User: The target is a dTDP-4-dehydrorhamnose 3,5-epimerase family protein from Lactobacillales.

Target sequence: AEGKLQNNVSFSRKNVLRGLHAEPWDKYTSVADNGKVLGTWVDLREGETFGNIYQTVIDASKGIFVPRGVANGFQVLSDTVSYSYLVNDYWALELKPKYAFVNYSDPELGIEWENLEEAEVSEADKHHPLLKDVKPLKKEDLE

Starting binder: QLSWKEVIQRAVRKLIKEIAKAYFNPPMPLEAAITIDKEIHKLLLELQKLLKEAEDNEDDEELLEKILKLIAKIEKLIVEQASKYYDKYEKKNQ

Here is the predicted structure of the unmutated complex.
């Protein structure tokens, strides 16, 4: 887990849904094989962009940069996917309290997941706060 | 003295920080901030492959130098492209 901070690849099966997580680091992500995911982002940074949402299908043709303070997640659309990450702050052990989360199923977000009925979601990801209960992330807390 | 591993780790961390500065300071529309330029994306994919190879070849000085040169190339492209993107963003907000 903690040894996977710099250059990791994860393998997931169809309908796995993860998120929505705002990590305390910036990361570059890409699909490392011929898989596809539905990517979803929710801006949790304090200010006028708080709560803004973006979704797009990601395959090997796209590189995605996720800045700290932006919650991210995905649902696997292909039979399998290898999803790679490159992150910039993997040595700071005290960063755990700086994670932020928002519930993937919050109806106020209006996220259109591909197959929510069959989604495979971790217990942790089922229990994240709704957007209205998320404390917007201040700039000084992200630097 | 820094090991080659530490040198590479510092270079990669700096690179990611430069991307973050270029694309997300000041705040930009989420769609624009997330999608990486195609040329930079291609080079980042190559970097990831070389970093993985380096885990298995820790003493390969030629590989180390290749990685550092690639990082420098990516940094240069980020600076060049961020200048163009920042100009567009600044004009849109005036």

Expert: All structures and outcomes here are computed, so each verdict reflects a predicted interface rather than a measured affinity.

User: The first candidate makes the binder replacements K17→F/T35→E. What happens?

Expert: K17, in the first helix, grazes target N88, and loop residue T35 grazes target G63 and I64. The pair brings a large predicted gain and becomes the template for further replacements. F17 stays peripheral, while E35 rests against target K62 and I64. An acid may suit that lysine, though neither replacement is tested alone.

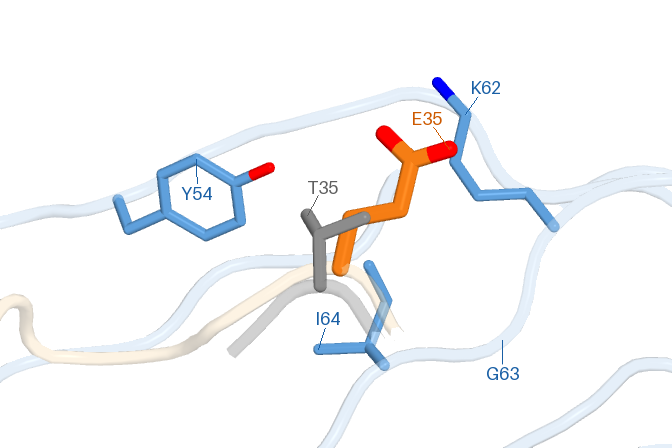
T35→E, with the old side chain gray, the new one orange, and target Y54, K62, G63 and I64 blue. These views use one predicted model apiece and draw its polar contacts as dashes; the text follows the consensus of the predictions, so the two can differ.

User: What about R13→V/L51→Q?

Expert: R13 lies against target N88 and Y90, while L51, in the second helix, skims target L5, Q6 and L86. This candidate ranks far worse. V13 keeps only N88, Q51 finds no stable partner, and the binder shifts. Lost reach or added polarity near the target's leucines could be responsible.

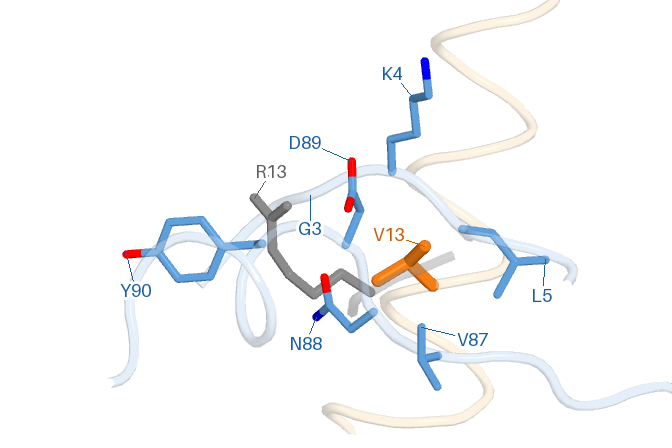
R13→V beside target N88, D89 and Y90.

User: And A20→R/P27→F/A32→P?

Expert: A20, in the first helix, touches target D26 and F65. In the loop, P27 has no lasting contact and A32 lightly meets the patch around target Y54. The predicted effect is positive, and all three enter the template. R20 forms a salt bridge with target D26, despite nearing the positive R68. P32 settles against target D43, N52, Y54 and V70, while F27 stays unengaged. Both charge pairing and a stiffer loop may contribute.

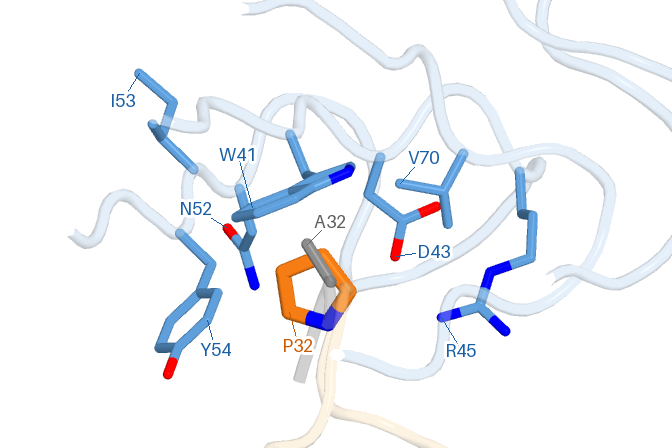
A32→P among target D43, N52, Y54 and V70.

User: How does I16→F/I36→M fare?

Expert: I16 contacts target D26, F65 and L86 through N88. Loop residue I36 meets target Y28, G63 and F65, with a backbone hydrogen bond to G63. The pair is predicted to be beneficial and is carried forward. F16 trades target N88 for K27, and M36 keeps Y28, F65 and the backbone bond. A broader ring and a flexible chain may fit this largely hydrophobic surface better.

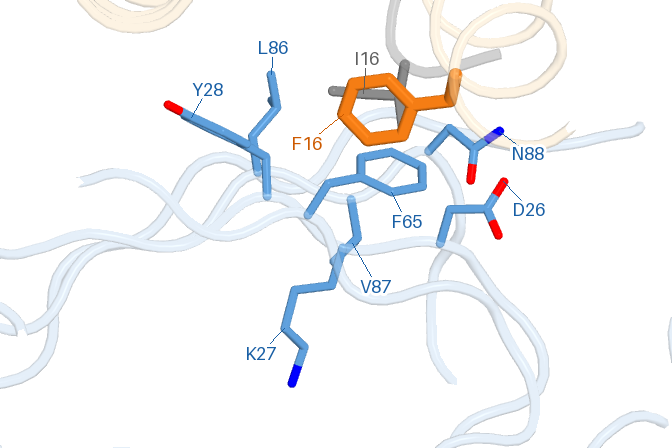
I16→F with target D26, K27, F65 and L86.

User: What does H41→N/L44→F do?

Expert: Both second-helix residues touch target Y28, and H41 hydrogen-bonds to it and to the target's A60 backbone. The change is predicted to be neutral, so the template stands. N41 preserves both bonds and adds one to the target's K62 backbone, while F44 also reaches target L86. Asparagine seems able to fill histidine's polar role.

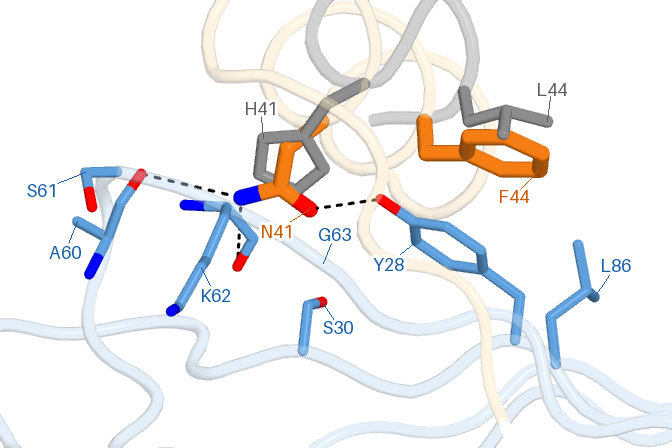
H41→N/L44→F near target Y28, A60, K62 and L86.

User: And H41→N/Q48→M?

Expert: H41 has those same partners, and Q48 hydrogen-bonds to target N7 and touches L86. The result is a large predicted loss. N41 still bonds to target Y28, but M48 gives up N7, and binder P32 loses target D43, N52 and I53. Since the previous candidate tolerates N41, removing the glutamine's amide is the likelier cause.

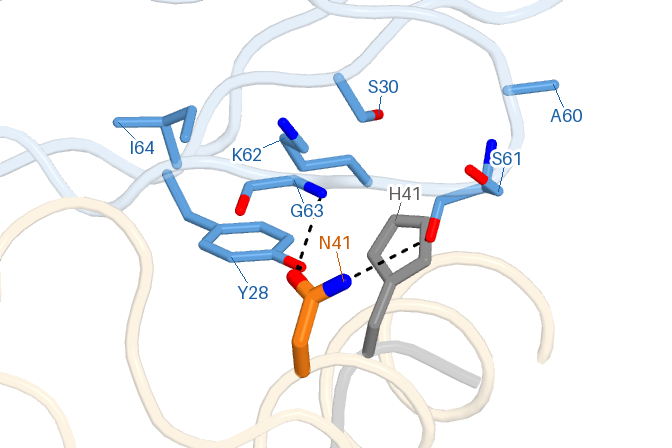
H41→N beside target Y28, A60 and G63.

User: What comes of E35→W/K52→Q?

Expert: E35 sits against target K62 and I64, and K52 bonds to the backbone of target N7. This is predicted to be strongly deleterious. W35 adds target T56 and a hydrogen bond to Y54, but Q52 only brushes N7, and binder P32 loses contacts. The bulky ring may displace the loop, or the missing acid or N7 bond may matter.

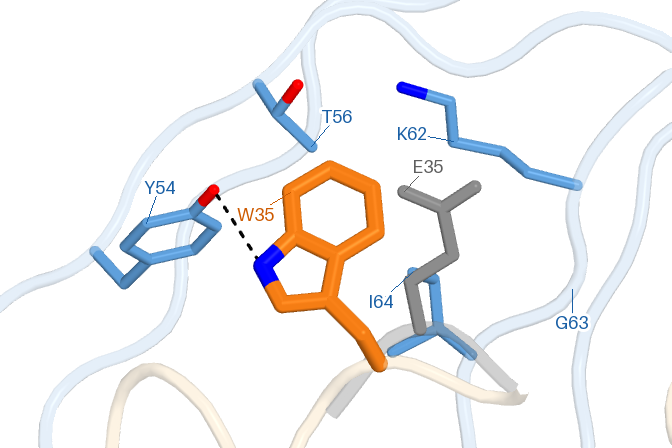
E35→W with target Y54, T56, K62 and I64.

User: How about Q9→L/F16→I?

Expert: Q9 skims target G3, K4 and L5, while F16 covers the patch around target F65 and L86. The candidate ranks far worse. L9 sits more firmly on G3 and L5, but I16 lacks target K27 and F65. Losing the contact between aromatic rings is a plausible reason.

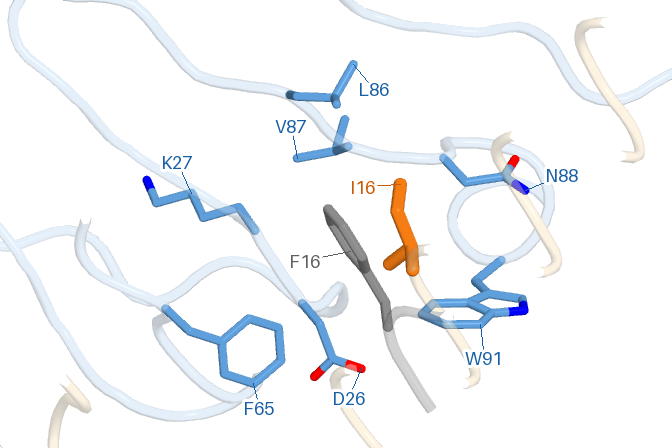
F16→I among target D26, K27, F65 and L86.

User: What happens with M36→N/K38→L?

Expert: M36 touches target Y28 and F65 and pairs its backbone with G63. K38 bonds to the backbone of target S61. The predicted effect is strongly negative. N36 disengages, backbone bond included, and L38 merely grazes S61. A short polar residue probably cannot hold the loop against those aromatics, though the lysine's loss may contribute.

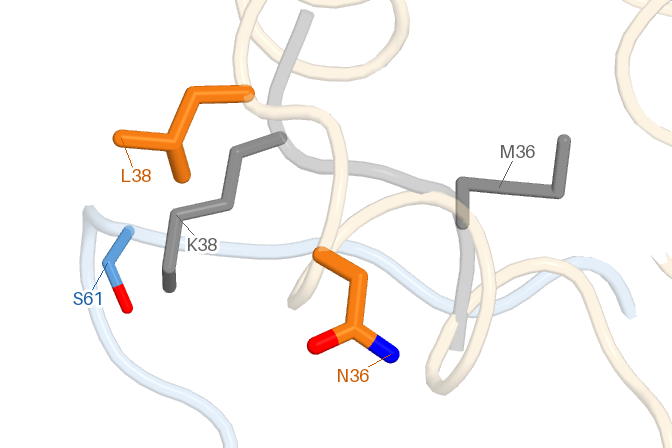
M36→N/K38→L near target S61, with the old binder laid onto the new pose.

User: And R13→D/R20→A?

Expert: R13 now only brushes target E2 and N88. R20 pairs with target D26 and touches F65, P67 and R68. These replacements are predicted to be harmful. A20 retains only F65, and D13 sits near the like charge of target D89. Both plausibly weaken the match to the target's acidic residues.

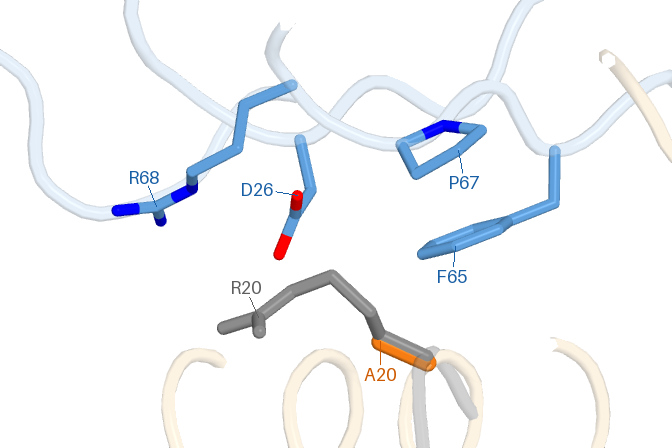
R20→A beside target D26, F65, P67 and R68.

User: What about S3→T/Q9→L/E18→K?

Expert: S3 and E18 have no regular target partner, and Q9 skims target G3 through L5. The set is predicted to be harmless but is not adopted. T3 and K18 remain unengaged, and L9 leans on G3 and L5 without evident benefit. That tolerance points to F16→I as the main problem in Q9→L/F16→I.

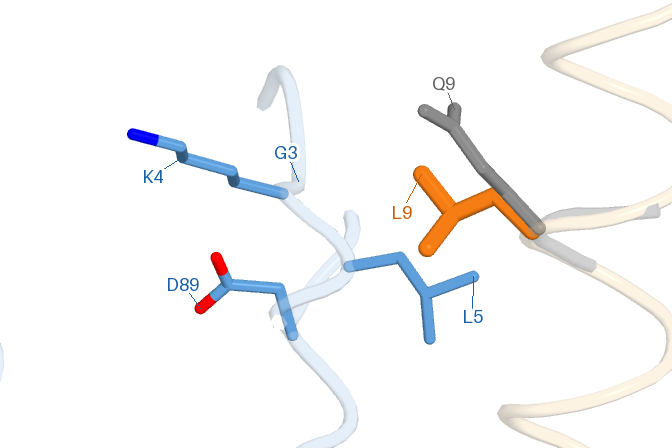
Q9→L near target G3, K4 and L5.

User: How does F24→L/K38→R/H41→R rank?

Expert: Loop residue F24 touches target F65 and P67, K38 bonds to target S61, and H41 bonds to target Y28 and A60. It ranks far worse. The binder shifts, L24 and R38 lose steady contact, and R41 keeps only S61. Arginine may be too long for the site beside Y28, but its effect is not isolated.

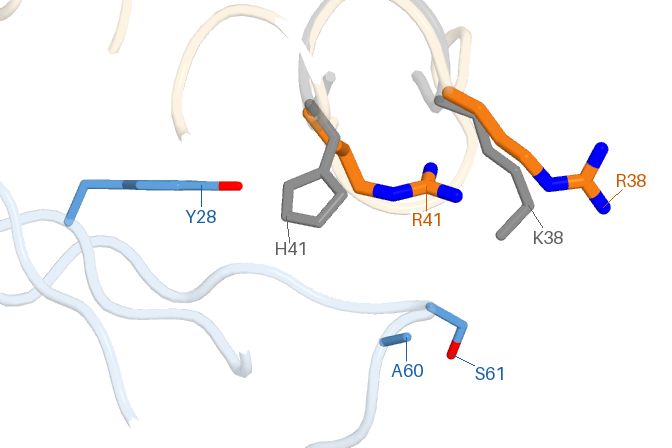
H41→R/K38→R with target Y28, A60 and S61, the old binder overlaid on the new pose.

User: And R13→Y/I19→G/F24→N?

Expert: R13 is peripheral, while I19 and F24 both lie against target F65. The predicted loss is large. Y13 reaches target W91 and N24 bonds to target R45, but G19 scarcely meets F65, and binder F16 loses it too. Glycine may loosen the helix as well as thinning the hydrophobic cover over F65.

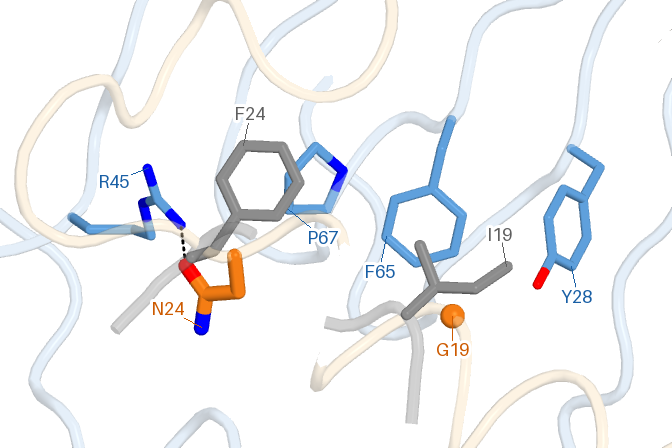
F24→N/I19→G around target Y28, R45, F65 and P67.

User: What does A33→L/Q48→R do?

Expert: Loop residue A33 nestles against target W41, Y54 and V66, while Q48 meets target N7 and L86. The pair is predicted to be deleterious. L33 trades V66 for I64, and R48 bonds to target N7 and S84 but leaves L86. Binder M36 loses target F65, and binder K52 its N7 bond, suggesting that the larger residues disturb their neighbors.

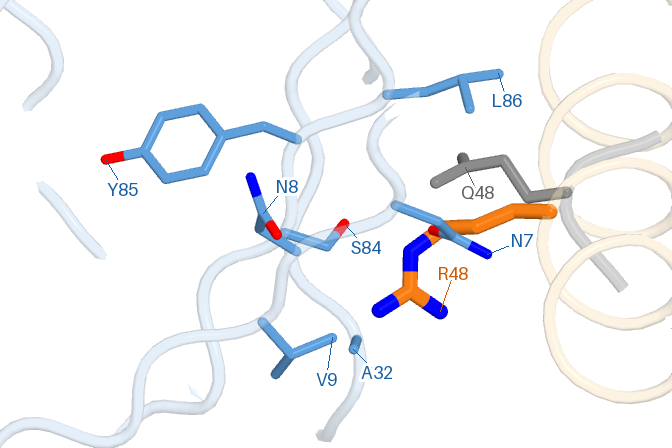
Q48→R beside target N7, S84 and L86.

User: What about R20→G/E35→R?

Expert: R20 has its salt bridge to target D26, and E35 adjoins target K62 and I64. This is predicted to be very harmful. Both new residues make only glancing contact, and binder L30 takes over part of P32's patch. Glycine removes the bridge and may weaken the helix, while R35 may be repelled by K62.

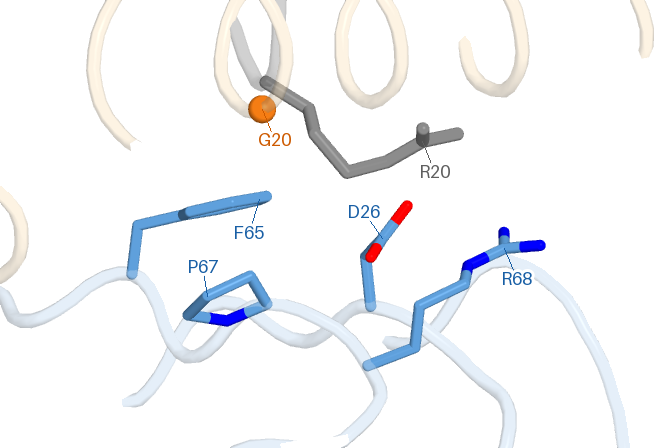
R20→G with target D26, F65, P67 and R68.

User: And F16→K/E35→F?

Expert: F16 lies on the patch around target F65 and L86, and E35 against target K62 and I64. The candidate ranks far worse. The binder cannot be placed reliably, so contacts cannot explain the result. On general grounds, burying a lysine against hydrophobic residues would be costly.

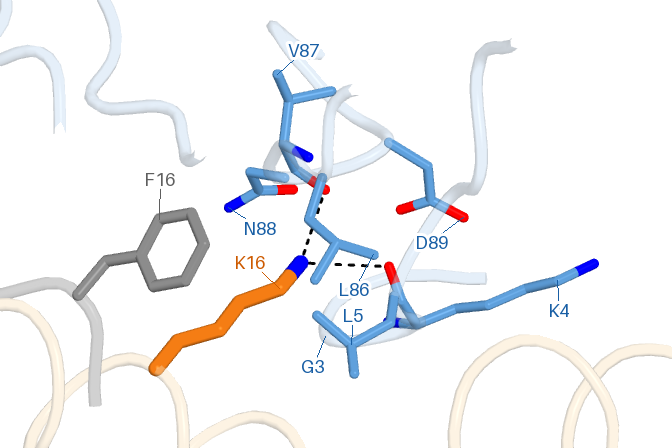
F16→K with target L5, L86, V87 and N88.

User: How does E31→Q/K52→R fare?

Expert: E31 brushes target I53 and Y54, and K52 bonds to the target's N7 backbone. The predicted effect is negligible, leaving the template unchanged. Q31 rests on Y54, and R52 hydrogen-bonds to N7. Arginine apparently serves as another long donor.

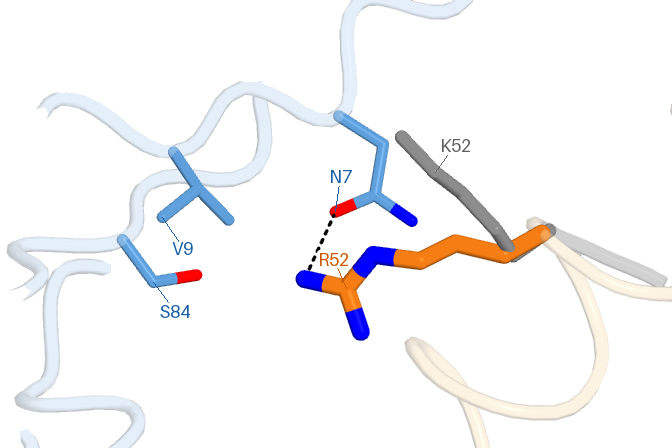
K52→R near target N7, V9 and S84.

User: What happens with F24→K/H41→N?

Expert: F24 touches target F65 and P67, and H41 bonds to target Y28 and A60. The pair is predicted to be neutral and is not kept. N41 preserves both bonds, but K24 has no stable partner, and binder R20 loses some packing. New contacts from binder P29 and L30 may compensate, so the ring at 24 appears dispensable here.

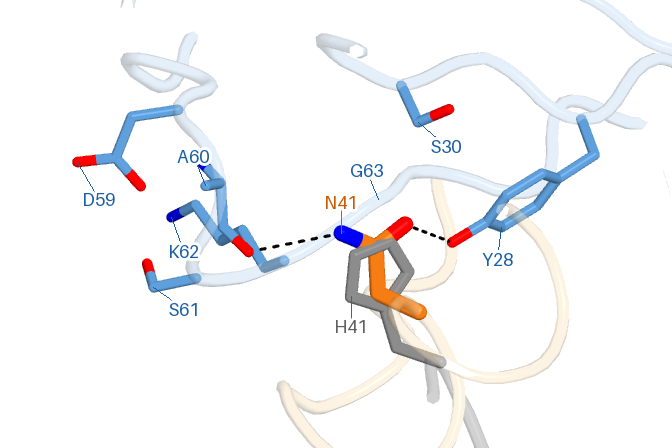
H41→N among target Y28, A60 and K62.

User: Which design is best overall?

Expert: It is the template carrying K17→F/T35→E, A20→R/P27→F/A32→P and I16→F/I36→M. It ranks far better than the start, and its interface is predicted with confidence.

Its sequence: QLSWKEVIQRAVRKLFFEIRKAYFNPFMPLEPAIEMDKEIHKLLLELQKLLKEAEDNEDDEELLEKILKLIAKIEKLIVEQASKYYDKYEKKNQ

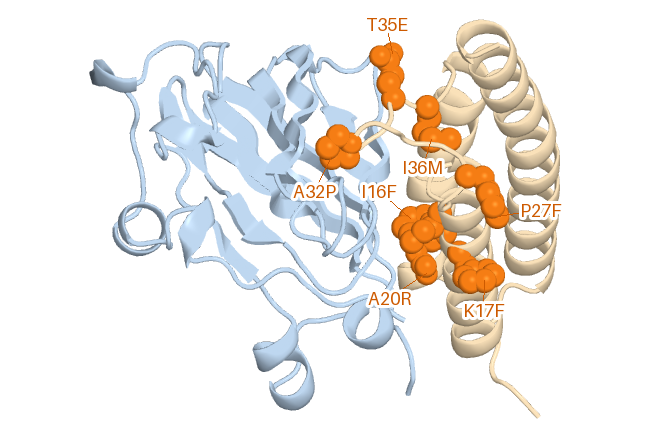
The whole final complex, with the target pale blue, the binder pale orange, and side chains that differ from the start as orange spheres.

User: What does this target want from a binder?

Expert: The predictions favor hydrophobic cover over target Y28, F65 and L86: an aromatic ring at binder position 16, supported by nonpolar residues at 19, 36 and 44. They also favor a compact loop, with P32 and A33 beside target Y54 and the backbones of binder 34 and 36 bonded to target F65 and G63.

Around that core, they favor arginine at binder 20 facing target D26, glutamate at 35 beside target K62, and histidine or asparagine at 41 bonding to target Y28. Near target N7, glutamine suits binder 48, and lysine or arginine suits 52.

Most of these preferences are inferred from combined replacements. With that caution, the predictions argue against lysine or isoleucine at binder 16, glycine at 19 or 20, aromatic or positive residues at 35, a short polar residue at 36, arginine at 41, and methionine or arginine at 48. Above all, they discourage adding local contacts at the cost of unseating the loop or uncovering target F65.